Side-chain replacements in a nanobody against the endoribonuclease YbeY

The target is YbeY from Alphaproteobacteria, an endoribonuclease of a family involved in ribosomal RNA maturation. The site is a group of strands with adjoining helices and loops, where aromatic and aliphatic side chains lie among charged ones.

Target sequence: MIKYSFTCKSNQWPPRLKKIDMLLKKIIKFKDDLHFKKNIDYDCNLILTNDKLIKKMNLQFRKINKSTDVLTFVSNVNINMKKPRKICDIFLSAETILKDSKINEINFYDHLTHIIVHSFLHINGFVHKKINDFVQMKKEEIKVLKKLSISNPYLL

Starting nanobody (VHH) sequence: EVQVVESGGGLVQPGGSLRLSCAASGFPSGIEVKAMAWYRQAPGNQHERVAIIVGKDITVYRDSVKGRFTISRDNAKNTGYLQMNSLKSEDTAVYYCATLVFEDSETPEFENYWGQGTQVTVSS

The predicted pose of the binder on its target:
């Protein structure tokens, strides 16, 4: 089971919530391509924020005093459980995502879809620190984005 | 040895308040607590996360407790708090503190350290 919820921490997000909900429903149709496991319950919390708040997080977590588009965290809930459960927190900066979409001349919601797909692959064990891992993760992203009718973002 | 200890539970009437405390100690040098969270489990139910505080002041709440509960932490003492106001019978549960640590910025998973829980009972 994959459940998701929204927490708005910025006024830029409430007008977009219906579209984002539609996008998430489309993305989750491809849960097998995103490597979600049927035997795990996932609670995905999208924390819809701004540059100011996500910069604070980036400084506190990574000691990097600058904004980023997304930060993704997974907590495994093991206490007295019959079924494994993952709590996933996905922090998204409206300002950085909007700026990047304009710079790259990509539709805002296509860019946001790519970021969410990226976060879901992270949740499911994909990393990008080493070159081989990076290539594999990009390959999985492109595969899912193609099924969502979104062009390969890495051809630029 | 890492220890996480909850306190402040008890019996309270509907509409009442409680303040839960979480003290964490015994982390090796160089390990930073990145987040603290409160979970609860009522009899016959799964755990649910009530609130999380990330870093110093970034908070996320379960919808059912928004406006009633406030999570906070004192980073210098590795202590966390859950102020619980306007308590309802549905809030009756064992409350667990979790401390979340992270050594490597590449990996998205936290290592969780759990307390033994503190009972909160809301009853007439």

All structures and effects on binding described here are computed by a model, and none has been measured. Numbering is sequential along each chain and follows no antibody scheme.

In the starting complex, the binder's CDR2 loop rests against target Leu53, Met57, Phe61 and Phe91, CDR3 pairs with the backbone of target Val74, and the framework covers target Val77 and Ile79. Each mutant is made from, and compared with, the incumbent, meaning the best design so far.

1. Replacing glutamate 106 with glutamine in CDR3 leaves predicted affinity about the same. The glutamate hydrogen-bonds to the backbone of target His128 and lies against Lys129, whereas the glutamine only grazes that lysine. These contacts appear to contribute little, and the starting design remains the incumbent.

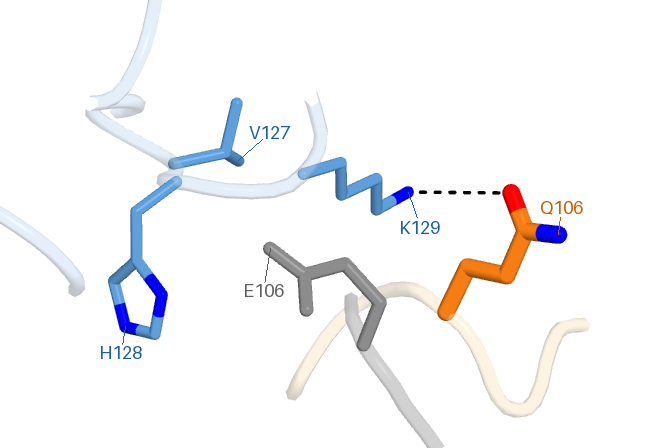
Binder glutamate 106 to glutamine, with the old side chain in gray, the new one in orange, and target Val127, His128 and Lys129 in blue. Dashes in these pictures mark polar contacts in a single prediction; only those that persist from model to model count as bonds in the text.

2. Lysine 56 to arginine, in the binder's CDR2, is predicted to be tolerated without gain and is not kept. Both residues hydrogen-bond to target Gln60 through their own backbone, which a swap of basic side chains need not disturb.

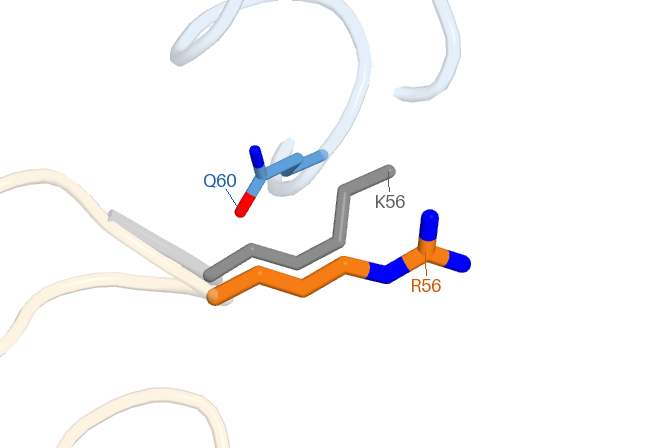
Binder lysine 56 to arginine, with target Gln60.

3. Proline 108 to leucine, in CDR3, is predicted to improve binding. Leucine keeps the backbone pairing with target Val74 and adds contacts with target Arg62, Leu71, Thr72 and Phe73, probably by filling space that the compact proline ring cannot reach. Neighboring contacts shift too: binder Asn112 gains a hydrogen bond to target Ser75, while binder Glu109 loses its salt bridge to target Lys86. This mutant becomes the incumbent.

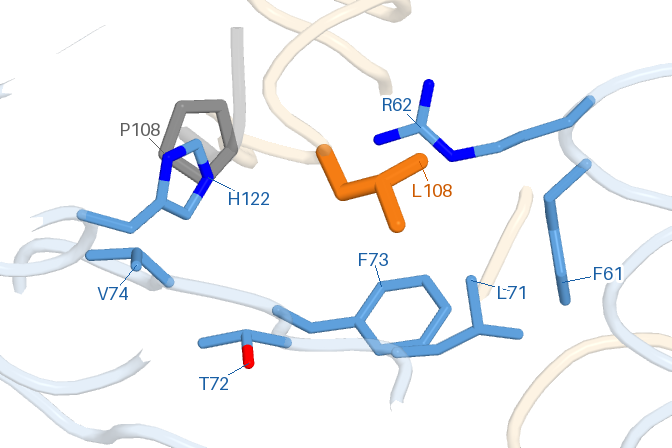
Binder proline 108 to leucine, with target residues including Arg62, Leu71, Thr72, Phe73 and Val74.

4. On changing glutamate 103 to lysine in CDR3, predicted affinity increases. The glutamate only brushes target Asn76, and the lysine has no consistent partner, so direct contacts do not explain the gain. Binder Glu109 regains a hydrogen bond to target Asn76, which may reflect an indirect effect of the charge reversal on this acidic loop. Lys103 is carried forward.

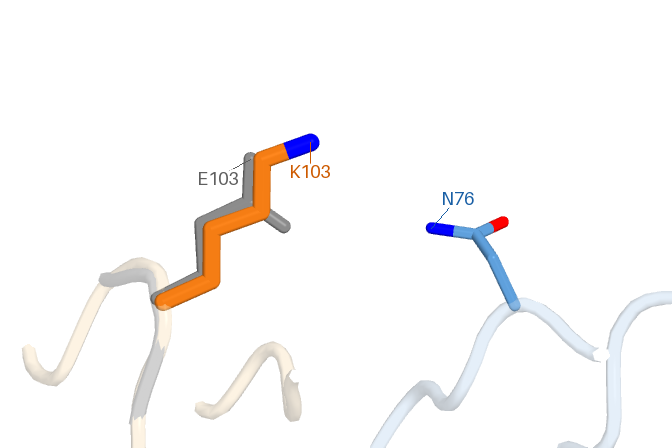
Binder glutamate 103 to lysine, with target Asn76.

5. Lysine 34 to tyrosine, in CDR1, is predicted to impair binding severely. Either side chain touches target Phe61, but the mutant loses the bond from binder Glu109 to target Asn76 and the contact of binder Phe110 with target Ser75. These modest changes do not account for so large an effect, although a rigid ring may fit less well than a flexible lysine. The incumbent keeps Lys34.

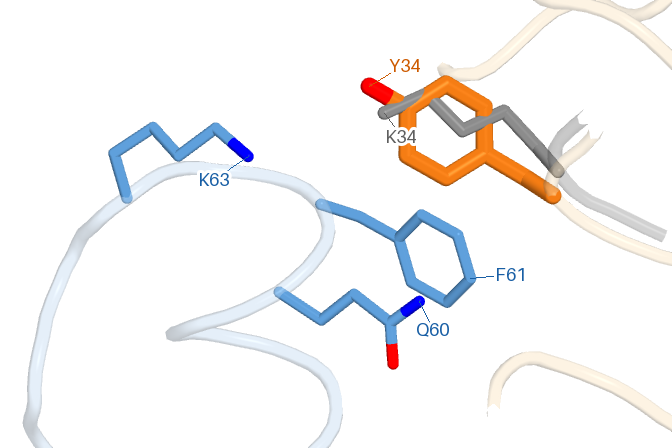
Binder lysine 34 to tyrosine, with target Gln60, Phe61 and Lys63.

6. Valine 54 to phenylalanine, in CDR2, makes the nanobody more likely to bind, by the model. Valine reaches only target Phe61, whereas the ring also meets target Met57, Phe73, Asp89 and Phe91. Fuller burial of this largely hydrophobic pocket is the likely cause, and it appears to outweigh lost contacts such as that of binder Tyr96 with target Ile79. Phe54 joins the incumbent.

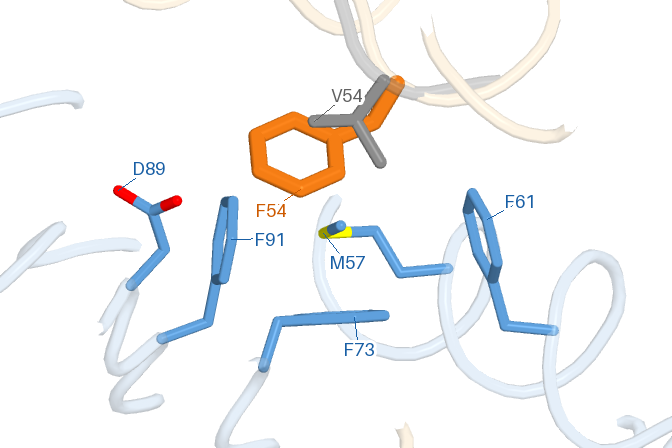
Binder valine 54 to phenylalanine, with target Met57, Phe61, Phe73, Asp89 and Phe91.

7. Phenylalanine 54 to tyrosine is predicted to be neutral. The ring keeps the same partners, and the tyrosine adds a hydrogen bond to target Asp89. That bond may only repay the cost of stripping water from the polar groups. Phe54 stays in the binder.

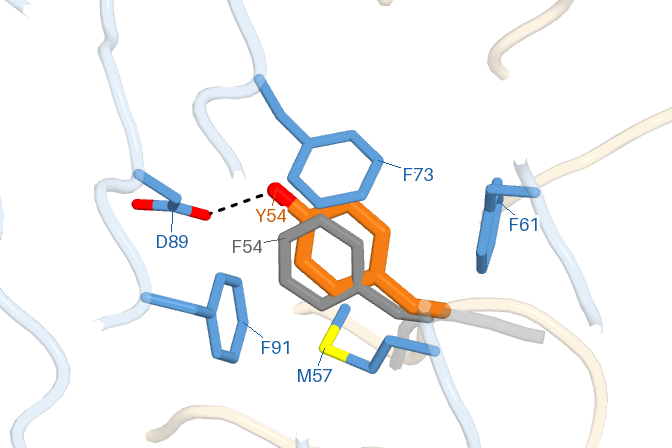
Binder phenylalanine 54 to tyrosine, with target Met57, Phe61, Phe73, Asp89 and Phe91.

8. Changing phenylalanine 110 to leucine in CDR3 has little effect on predicted affinity. Leucine preserves both the contact with target Phe73 and the backbone pairing with Val74, although binder Asn112 loses its bond to target Ser75. An aliphatic side chain seems to serve as well as a ring here, and the incumbent stands.

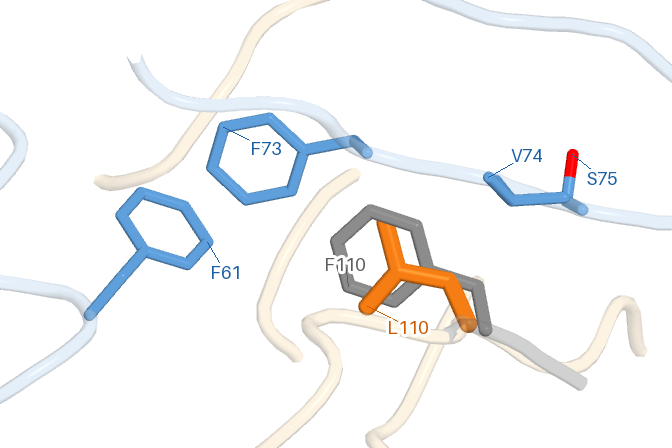
Binder phenylalanine 110 to leucine, with target Phe61, Phe73, Val74 and Ser75.

9. Phenylalanine 54 to leucine is predicted to be tolerated, with no advantage, and is not adopted. Leucine touches target Phe61 and Phe91 but gives up Met57, Phe73 and Asp89. A hydrophobic side chain that reaches farther than valine may therefore be enough for this pocket, even without a ring.

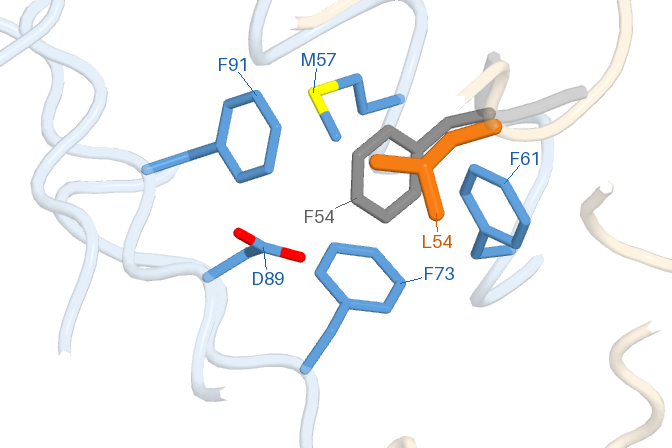
Binder phenylalanine 54 to leucine, with target Met57, Phe61, Phe73, Asp89 and Phe91.

10. With asparagine 112 changed to proline in CDR3, predicted affinity holds steady. The asparagine hydrogen-bonds to target Ser75 and the backbone of Asn76, while proline merely skims target Asn76 and Asn78. Binder Glu109 also loses its bond to target Asn76. These bonds seem dispensable, perhaps because water can replace them. The incumbent is unchanged.

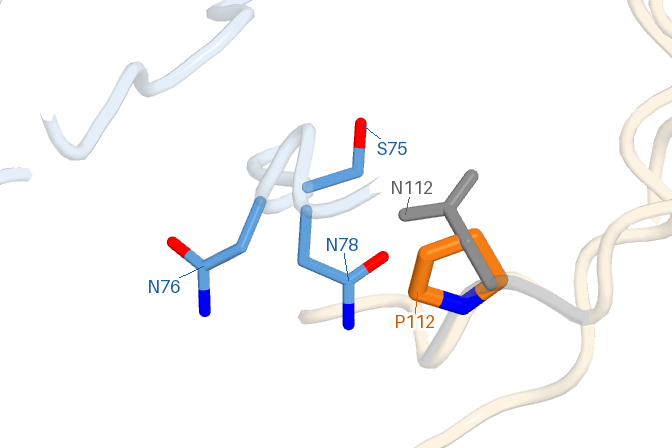
Binder asparagine 112 to proline, with target Ser75, Asn76 and Asn78.

11. Isoleucine 58 to valine, in CDR2, gives a mutant about as likely to bind, by the model. The shorter side chain loses target Lys56 but still sits against target Leu53, Met57 and Phe91, presumably the more useful, hydrophobic part of the contact. Binder Ile58 is retained.

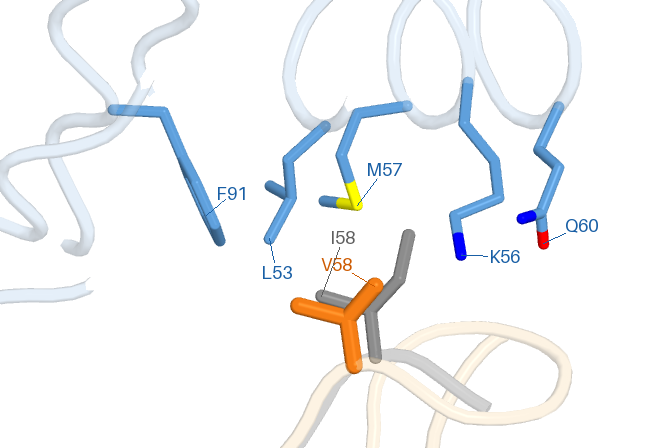
Binder isoleucine 58 to valine, with target Leu53, Lys56, Met57, Gln60 and Phe91.

12. Phenylalanine 102 to leucine, in CDR3, is predicted neither to improve nor to impair binding. Both residues lean on target Phe61, suggesting that either nonpolar group suffices. Binder Lys34 gains a hydrogen bond to the backbone of target Gln60 and is no longer close to the like charge of target Lys63, with no evident net benefit. The replacement is set aside.

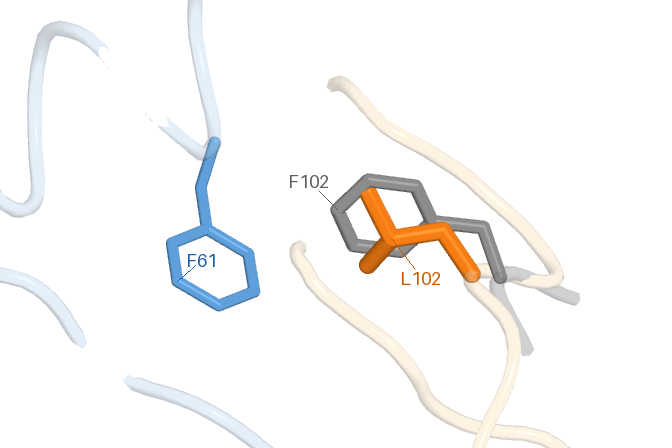
Binder phenylalanine 102 to leucine, with target Phe61.

13. Changing threonine 107 to serine in CDR3 scarcely moves predicted affinity. Threonine rests against target His122 and bonds to it through the binder backbone, whereas serine makes no lasting contact. Small gains elsewhere, including binder Phe110 against target Ser75, may compensate. The incumbent keeps Thr107.

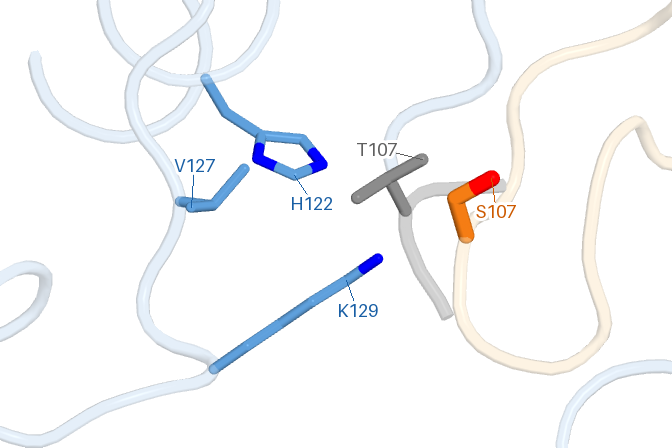
Binder threonine 107 to serine, with target His122, Val127 and Lys129.

14. Glutamate 106 to aspartate, in CDR3, is predicted to be neutral and is not carried forward. Aspartate stays against target Lys129 and adds a salt bridge to it. Together with the glutamine mutant, this suggests that charge pairing with that loop lysine is worth little.

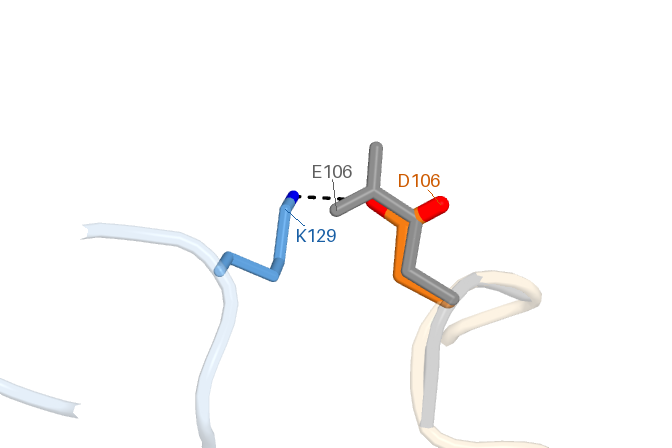
Binder glutamate 106 to aspartate, with target Lys129.

15. Threonine 107 to asparagine leaves predicted binding essentially unchanged. The asparagine trades the interactions with target His122 for a contact with target Val127. As with serine, the link to the histidine appears optional, and the incumbent stands.

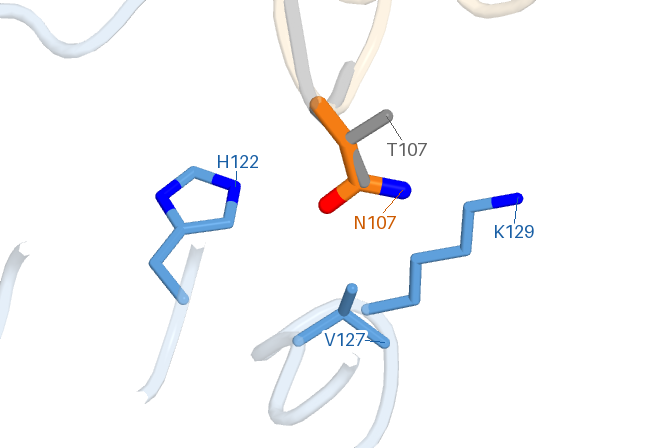
Binder threonine 107 to asparagine, with target His122, Val127 and Lys129.

16. On changing phenylalanine 54 to aspartate in CDR2, predicted affinity decreases sharply. The model cannot place this mutant reliably on the target, so its contacts are unknown. In the incumbent's pose, a short, charged side chain would replace the ring among hydrophobic residues and near target Asp89. Lost packing, buried charge and repulsion are all plausible causes. Binder Phe54 is retained.

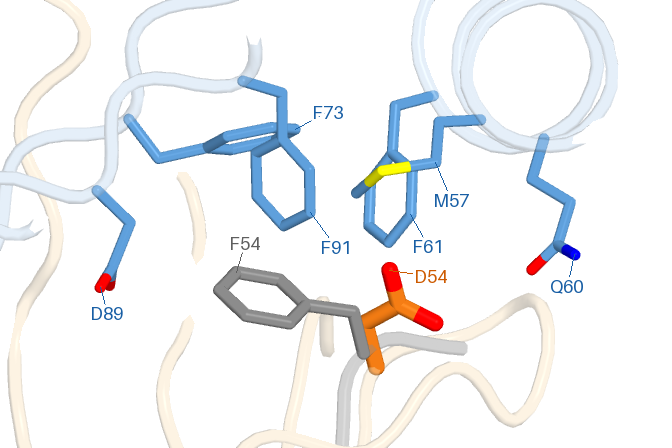
Binder phenylalanine 54 to aspartate, overlaid on the incumbent's pose, with target Met57, Gln60, Phe61, Phe73, Asp89 and Phe91.

17. Aspartate 104 to glutamate, in CDR3, is predicted to be tolerated but brings no gain. The aspartate forms a salt bridge with target Lys129, while the longer glutamate finds no stable partner. Pairing with this lysine again seems unimportant, and the replacement is not kept.

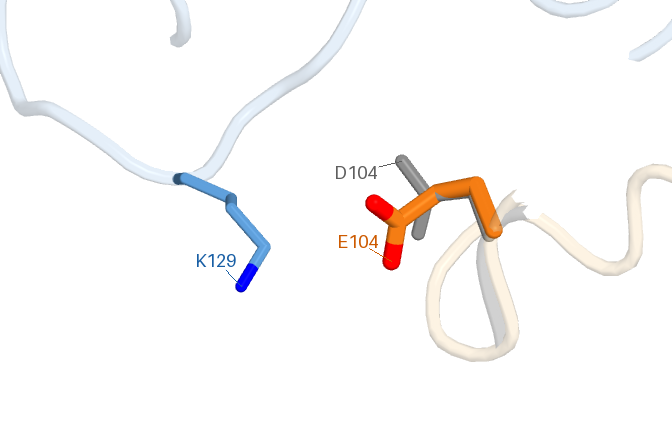
Binder aspartate 104 to glutamate, with target Lys129.

The best design combines proline 108 to leucine, glutamate 103 to lysine and valine 54 to phenylalanine. By the model, it is far more likely to bind than the starting design, and its interface is predicted with confidence.

Final sequence: EVQVVESGGGLVQPGGSLRLSCAASGFPSGIEVKAMAWYRQAPGNQHERVAIIFGKDITVYRDSVKGRFTISRDNAKNTGYLQMNSLKSEDTAVYYCATLVFKDSETLEFENYWGQGTQVTVSS

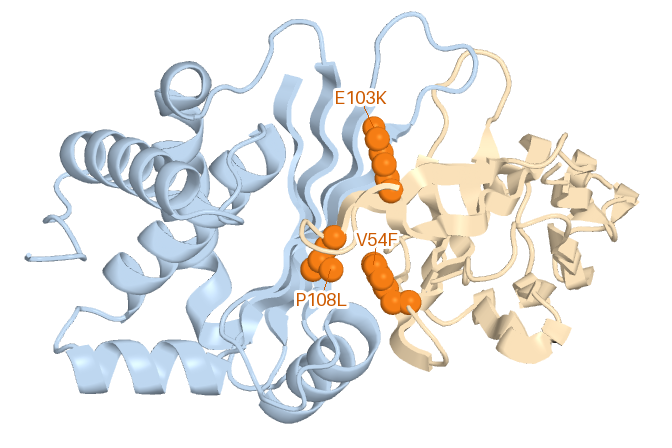
The whole final complex, with the target in pale blue, the binder in pale orange and the side chains that differ from the start as orange spheres.

The predictions favor hydrophobic bulk at two binder positions. Position 54 faces target Met57, Phe61, Phe73 and Phe91, where phenylalanine outperforms valine, and tyrosine or leucine does about as well as phenylalanine. At position 108, leucine is preferred to proline and reaches target Leu71 and Phe73, while the backbones of binder residues 108 and 110 pair with target Val74. Lysine is also favored over glutamate at binder position 103, apparently for indirect reasons.

Binder positions 58, 102 and 110 supply supporting nonpolar contacts, and each accepts a somewhat smaller hydrophobic residue. The framework's contacts with target Val77 and Ile79 and the salt bridge from binder Arg49 to target Asp89 persist, but no replacement tests them. Adjusting polar contacts at binder positions 104, 106, 107 and 112 makes little predicted difference. The replacements to avoid, by the model, both lie beside target Phe61: tyrosine in place of binder Lys34, and aspartate in the hydrophobic pocket at binder position 54.